Student: What surface does this minibinder cover? The target is a globin domain-containing protein from Bacteroidota.

Target: MKPEQIKLVKKTWKILMGINPTIIGDAFYSKLFTDHPAIRKLFPSDMNQQYIKLVDMLTSIIMNLDHLESVSEEIIAMSNRHTGYGVKPAHYEMVRSALLWTLQKGLGAEWSDDIENAWIACYQSLADTMIQNS

Starting binder: SNLSNWSPFKLFLYFFFNYILFGGEFFAKKMKKETEGQPEEILKKFLKLAKSEDKEIRKVMKAGLKLFLLAQGIDFKTEEELDEWIKKQ

The predicted pose of the binder on its target:
């Protein structure tokens, strides 16, 4: 990721943090379950804890993107191993689609190509860490 | 795969993505199976950084430690409970 993309991701996430985290989590899982209904049965009836943890952990990741970027680059340079850890590349795409949809809806008129590209680059860096370095 | 060779941030991201996709019930079962044989090494990695002098590293690694411990059957209800548990280690 470029430094400007990291700044844009952090800035836009801070805007979204001004919204109730349960609403953000609900939007994400509503989209995920609409697109992939079979996955719903893997989750509890009460999703409140799932929403809270999703938002808390995304916040931790986003606020540390510069550190994660450095570690991700080092790991990629040392390894070119394929996926072998039980989360398939298709699963990362499911999360990507729901995340981008949620960000677009939450940011509304603020959503732009630059913001979308920054978030795609962010997600791709995280997913590449998981797919290629097992 | 040998998760004990992974960096603490990669381990955190792995647990995070699994938590997002598999929910609480299936998450714990899945991750306990995948960490079988190396839970102490993974614990050591999270604990070292959860005690880091860097406040932001502590926050991220405590989140990872909480997920790892949840997978091992230990569920902390408050941050204070987790902090007290970390002090004992």
């Amino acid at each position: 990721m470029k430094p400007e993309q990291i700044k844009l991701v952090k800035k836009t996430w801070k805007i979204l943090m001004g919204i109730n985290p349960t609403i953000i989590g609900d939007a994400f899982y509503s989209k995920l379950f609409t697109d992939h209904p079979a996955i719903r049965k893997l989750f509890p009836s009460d999703m409140n804890q799932q929403y809270i943890k999703l938002v808390d952990m995304l916040t931790s990741i986003i606020m540390n993107l510069d550190h994660l970027e450095s570690v991700s680059e080092e790991i990629i340079a040392m390894s070119n191993r394929h996926t072998g850890y039980g989360v398939k590349p298709a699963h990362y795409e499911m999360v990507r689609s729901a995340l981008l949809w949620t960000l677009q809806k939450g940011l509304g008129a603020e959503w732009s190509d630059d913001i979308e590209n920054a978030w795609i680059a962010c997600y791709q860096s995280l997913a590449d860490t998981m797919i290629q370095n097992s | 795969s040998n998760l004990s060779n992974w960096s603490p941030f990669k381990l955190f991201l792995y647990f995070f993505f699994n938590y997002i996709l598999f929910g609480g019930e299936f998450f714990a079962k899945k991750m306990k199976k995948e960490t079988e044989g190396q839970p102490e090494e993974i614990l050591k990695k999270f604990l070292k950084l959860a005690k880091s002098e860097d406040k932001e590293i502590r926050k991220v690694m405590k989140a990872g430690l909480k997920l790892f411990l949840l997978a091992q059957g230990i569920d902390f209800k408050t941050e204070e409970e987790l902090d007290e548990w970390i002090k004992k280690q």

Tutor: A largely hydrophobic, helical one. Binder helix 1 lays F12, L13, F16, F17 and I20 against target residues including L54, M57, I61, Y92 and M130. Binder helix 4 covers a more polar stretch around target S60 and N64. All structures here, and the outcomes drawn from them, are computed rather than measured.

Student: What does A63N do in binder helix 4?

Tutor: It outperforms the start by a wide margin in silico and becomes the incumbent. Alanine only grazes target M57, whereas asparagine rests against it and hydrogen-bonds to target S60. A small amide probably suits this half-polar patch, even though binder W6 and Y14 lose some packing.

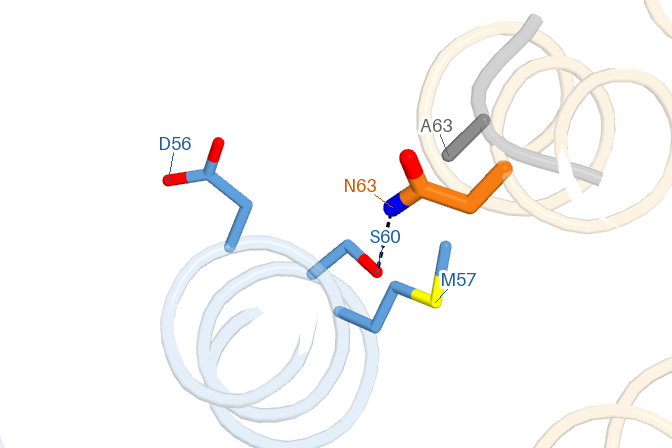
A63N beside target D56, M57 and S60, with the old side chain gray, the new one orange and target residues blue. Here and below, any dashes link polar atoms that lie close in one sampled model; the description keeps to bonds found in a majority of the models.

Student: And K10Y/F16I/Y19E, in helix 1?

Tutor: That mutant is predicted to be strongly deleterious. In the incumbent, K10 skims the target, F16 nestles among target L54, M57, L58 and I61, and Y19 hydrogen-bonds to target Q50. The mutant has no reliable pose. Removing the aromatic rings may be responsible, but the mutations cannot be separated.

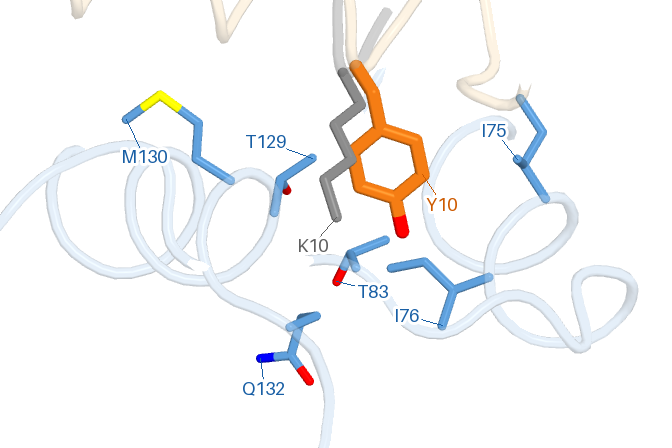
K10Y overlaid on the incumbent's pose, near target T129, M130 and Q132.

Student: What about G24K, in helix 2?

Tutor: It underperforms in silico. Glycine lightly brushes target L42, P44 and Q50, while lysine brushes only Q50. The longer side chain seems to add bulk without finding a partner.

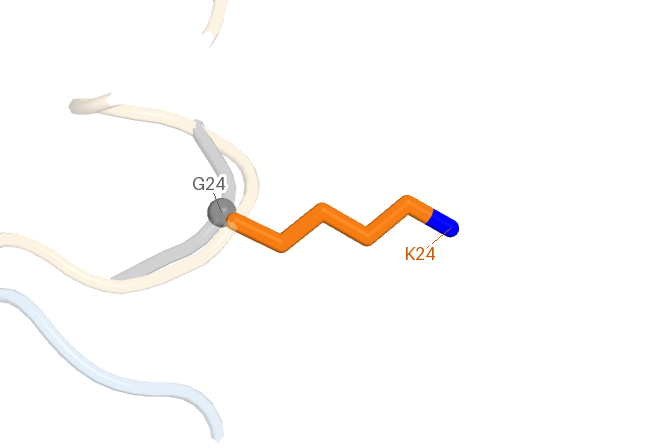
G24K, with no target residue close enough to draw.

Student: How does N5E fare?

Tutor: It is predicted to be neutral, so the incumbent stays. This loop asparagine has no lasting target contact, and glutamate only just reaches target R81, without forming a salt bridge.

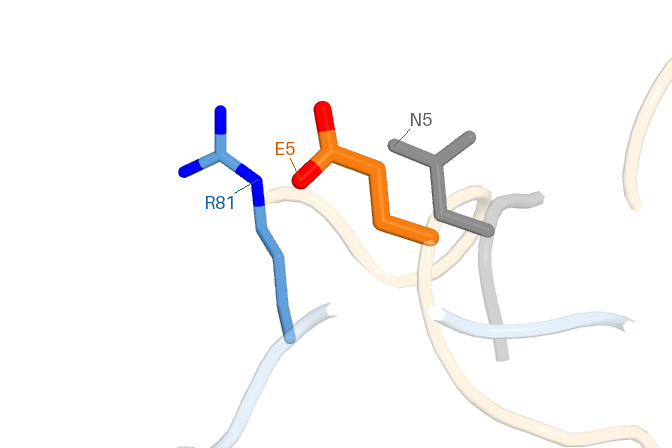
N5E near target R81.

Student: And the loop mutations N5Y/D54N?

Tutor: A weaker binder is expected. Tyrosine gains packing against target N80 and H82, but binder position 54 loses its faint touch on target H67, and binder F12 leaves target M57. New peripheral contacts need not improve the whole interface.

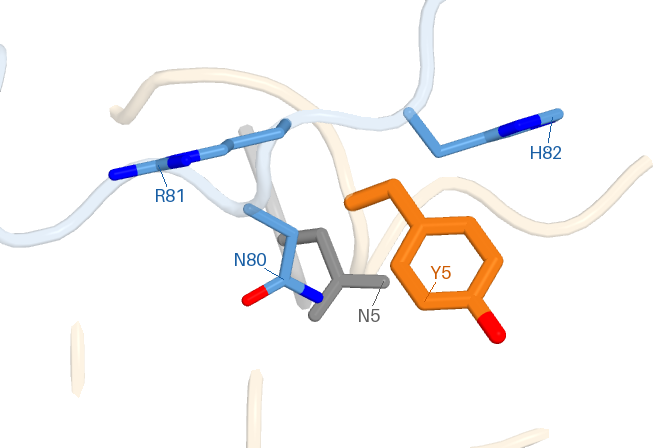
N5Y beside target N80, R81 and H82.

Student: What happens with E40P/N63A?

Tutor: It underperforms badly in silico. Returning to alanine removes the hydrogen bond to target S60 and the packing on target M57, presumably undoing the earlier gain. Binder position 40 makes no steady target contact either way, though proline could also disturb helix 3.

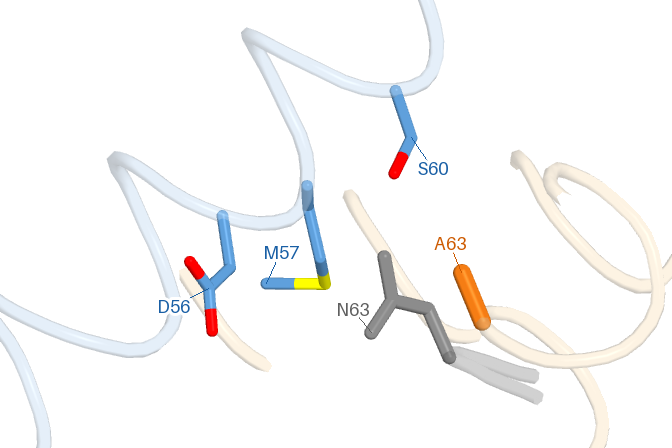
N63A beside target D56, M57 and S60.

Student: And K10G/D75P?

Tutor: This is expected to be a much weaker binder, with no dependable placement on the target. Proline removes the loop carboxylate that forms a salt bridge with target K53, and glycine may loosen binder helix 1. Either could contribute.

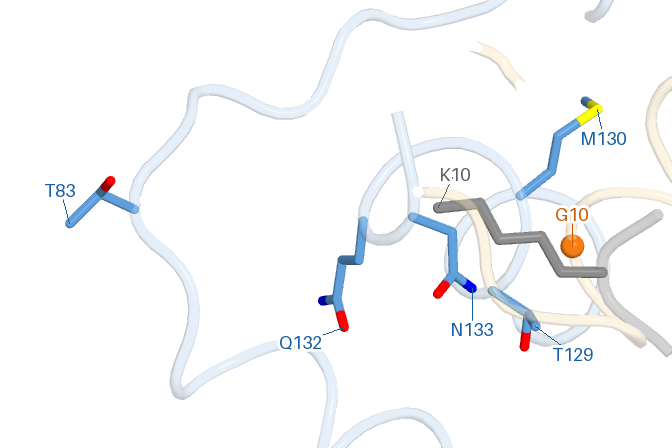
K10G near target T129, M130, Q132 and N133.

Student: What does L67F do in helix 4?

Tutor: The prediction is strongly deleterious. Leucine sits against target M57, and phenylalanine reaches target K53 as well. However, binder N63 loses its packing on target M57, and binder E56 on target N64. The ring may crowd its own helix out of a good fit.

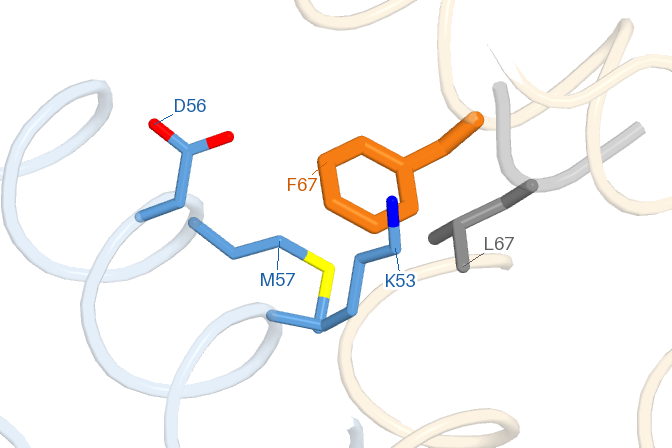
L67F beside target K53, D56 and M57.

Student: And F76W?

Tutor: In silico, it underperforms by a lot. Neither ring makes steady target contact from this loop. Binder F12 loses target M57, and binder F17 trades target V87 and H91 for Y123. That suggests an indirect effect, but the contacts leave the cause unclear.

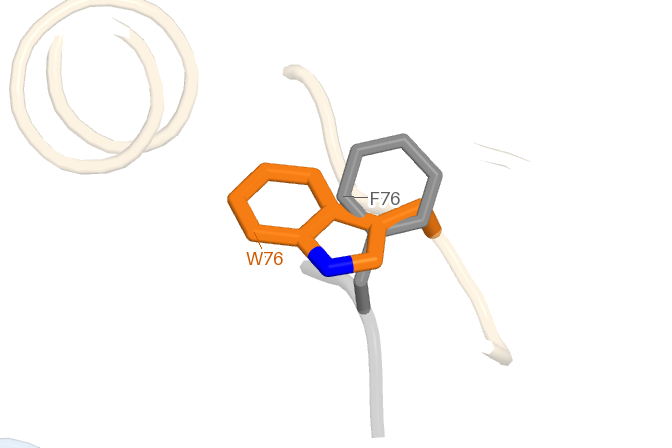
F76W, with no target residue within drawing range.

Student: What about Y19D alone?

Tutor: It is predicted to be highly deleterious, and no convincing pose emerges. Tyrosine lies against target Q50 and K53, hydrogen-bonding to the glutamine. Aspartate is short, charged and less favorable in a helix, so it probably cannot replace that packing, even with a lysine nearby.

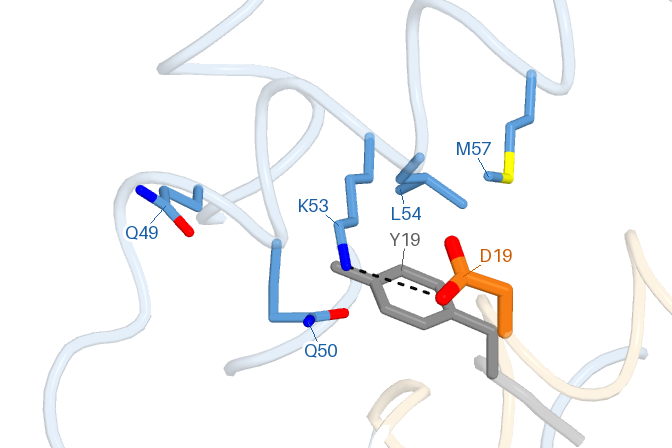
Y19D among target Q49, Q50, K53 and L54.

Student: How about K10L/L49A/N63A?

Tutor: Expect a far weaker binder, whose placement is uncertain. Alanine again removes the amide that bonds to target S60. Binder K10 only skims the target and L49 makes no steady contact with it, though trimming that leucine might weaken the binder's own fold.

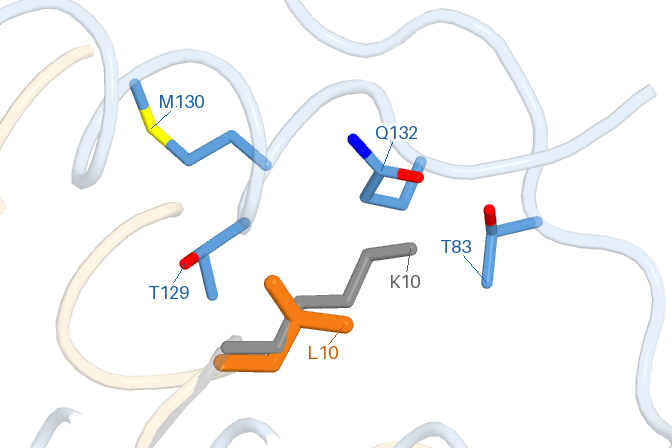
K10L overlaid on the incumbent's pose, near target T83, T129 and M130.

Student: And N5E/K10I/F26E?

Tutor: It underperforms heavily in silico, and it docks differently. Binder E5 now pairs with target K53, I10 meets target Y29, F43 and M57, and binder position 26 loses target L42. Since N5E alone is neutral, the other mutations or the combination probably cause the drop.

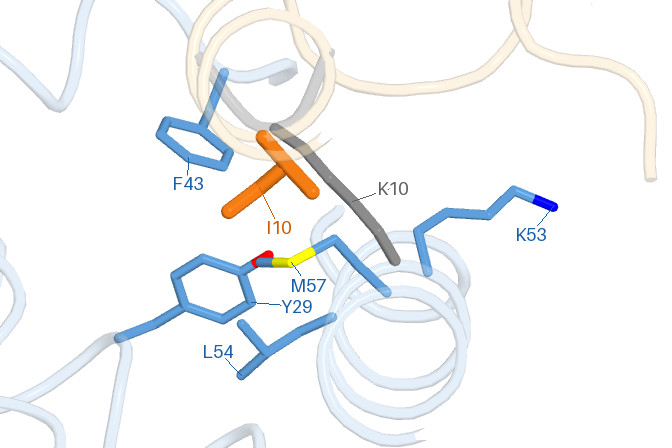
K10I near target Y29, F43 and M57, with the old binder overlaid on the new pose.

Student: What does Y14E/I20H give?

Tutor: A much weaker binder is expected, with no trustworthy pose. In the incumbent, Y14 leans on target G86 and V87, while I20 fits among target F28, L54 and V95. Both replacements are more polar, and burying them is likely costly.

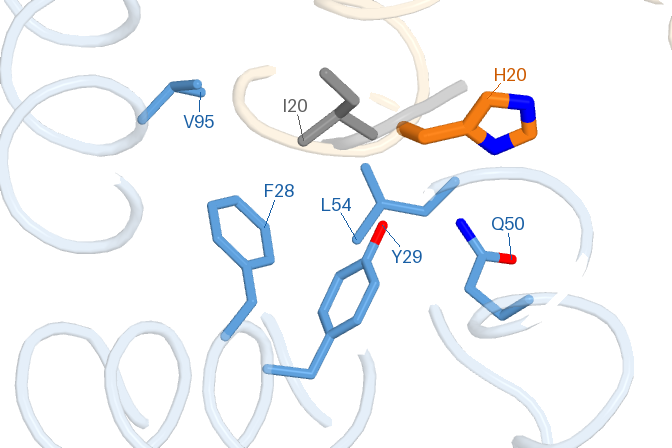
I20H overlaid on the incumbent's pose, among target F28, Y29, L54 and V95.

Student: And F9L/Y19T/E56N?

Tutor: Together they are predicted to be very deleterious. The original residues contact target L68, Q50 and K53, and N64, in that order, and each replacement is smaller. No clear pose is available to apportion blame, though losing binder Y19 is a recurring suspect.

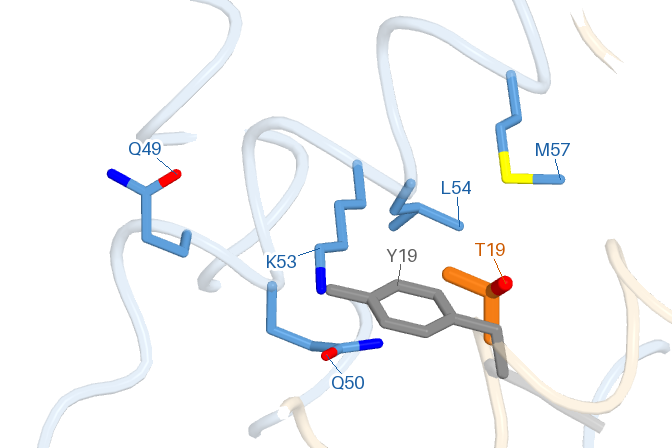
Y19T among target Q49, Q50, K53 and L54.

Student: What about F17W/Y19K/N63L?

Tutor: This mutant greatly underperforms in silico and cannot be placed reliably. Binder F17 is surrounded by target V87, H91, Y92, V95 and M130, where tryptophan may be too large. Lysine also removes the ring against target Q50, and leucine's side chain cannot hydrogen-bond to target S60.

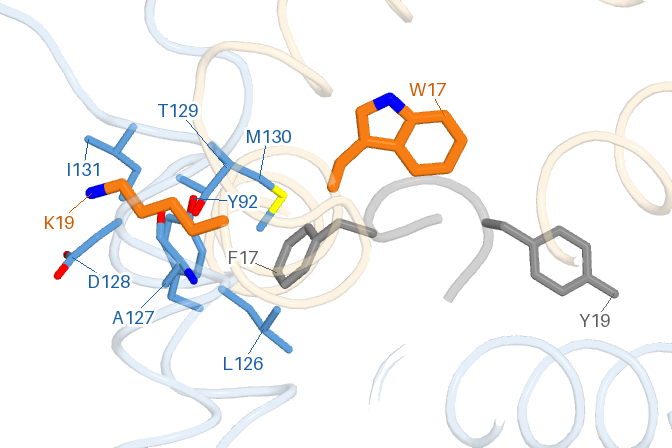
F17W/Y19K overlaid on the incumbent's pose, with target Y92, L126, T129 and M130.

Student: And I20G by itself?

Tutor: It is predicted to be severely deleterious, leaving no well-defined pose. Glycine could in principle keep the backbone hydrogen bond to target Y29, but offers nothing to target F28, L54 and V95. An unfilled pocket and a floppier helix are both plausible costs.

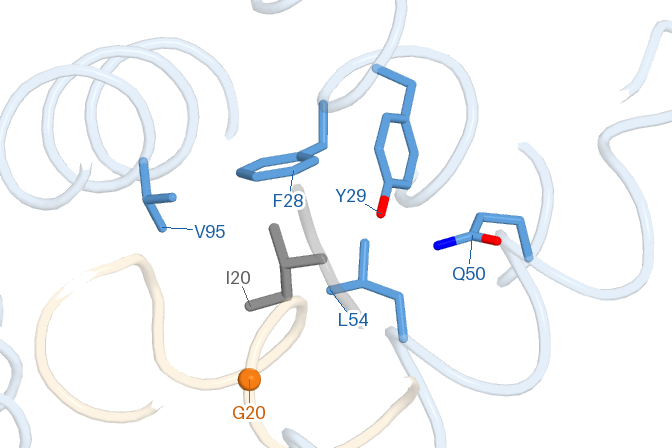
I20G overlaid on the incumbent's pose, among target F28, Y29, L54 and V95.

Student: How does G24K/K66F fare?

Tutor: It outperforms the incumbent in silico and replaces it. In helix 4, K66 hardly reaches target M57, whereas phenylalanine lies against both M57 and K53. Binder K24 now hydrogen-bonds to target Q49, while binder Y19 loses its side-chain bond to target Q50. Because G24K alone is deleterious, K66F probably supplies the gain, alone or by helping K24. A ring suits methionine and lysine's hydrocarbon stem, and avoids placing like charges together.

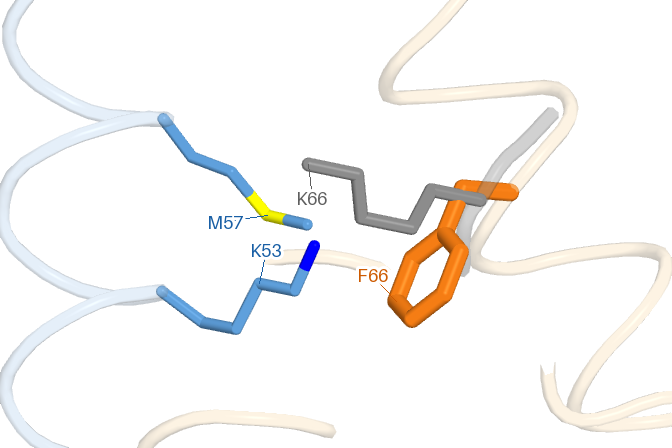
K66F beside target K53 and M57.

Student: And S4H/F22Y/I57H on that background?

Tutor: It is expected to be a stronger binder and becomes the incumbent. Binder position 4 still lacks a steady contact, 22 still rests on target L42, and 57 still grazes target N64. Binder I20 gains packing on target F28, but the contacts do not really explain the improvement.

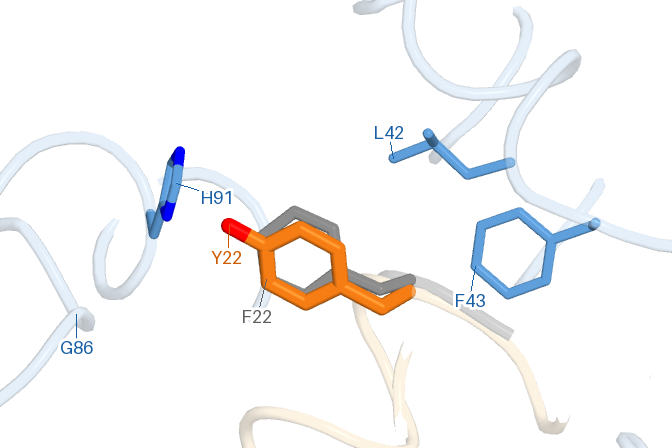
F22Y near target L42, F43, G86 and H91.

Student: Which design ranks highest overall?

Tutor: The one carrying S4H/F22Y/G24K/I57H/A63N/K66F, which far outperforms the start in silico and has a confidently predicted interface: SNLHNWSPFKLFLYFFFNYILYGKEFFAKKMKKETEGQPEEILKKFLKLAKSEDKEHRKVMKNGLFLFLLAQGIDFKTEEELDEWIKKQ

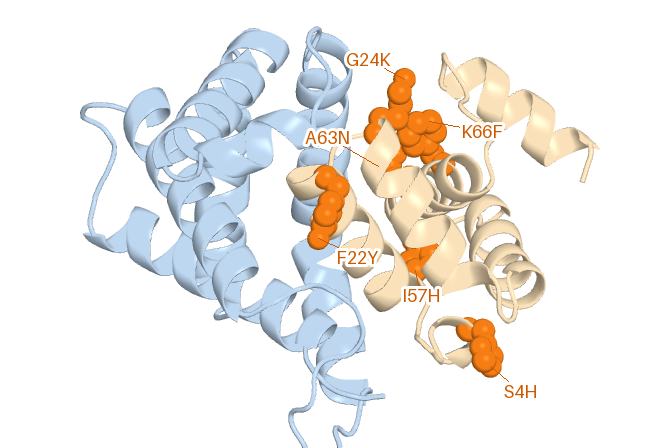
The final complex, with the target pale blue, the binder pale orange and side chains that differ from the start as orange spheres.

Student: So what does this target want from a binder?

Tutor: The predictions favor a hydrophobic face on binder helix 1. Single mutations support an aromatic residue at 19, against target Q50 and K53, and a branched aliphatic one at 20, against target F28 and L54. Binder F12, L13, F16 and F17 complete that face, judging mainly from their contacts.

On binder helix 4, they favor a small amide at 63 for target S60, probably an aromatic ring at 66 for target K53 and M57, and leucine over phenylalanine at 67.

They disfavor aspartate at binder position 19, glycine at 20, alanine at 63 and tryptophan at 76. Less certainly, because those mutations come in combinations, they also disfavor new prolines and charged replacements for the other interface aromatics.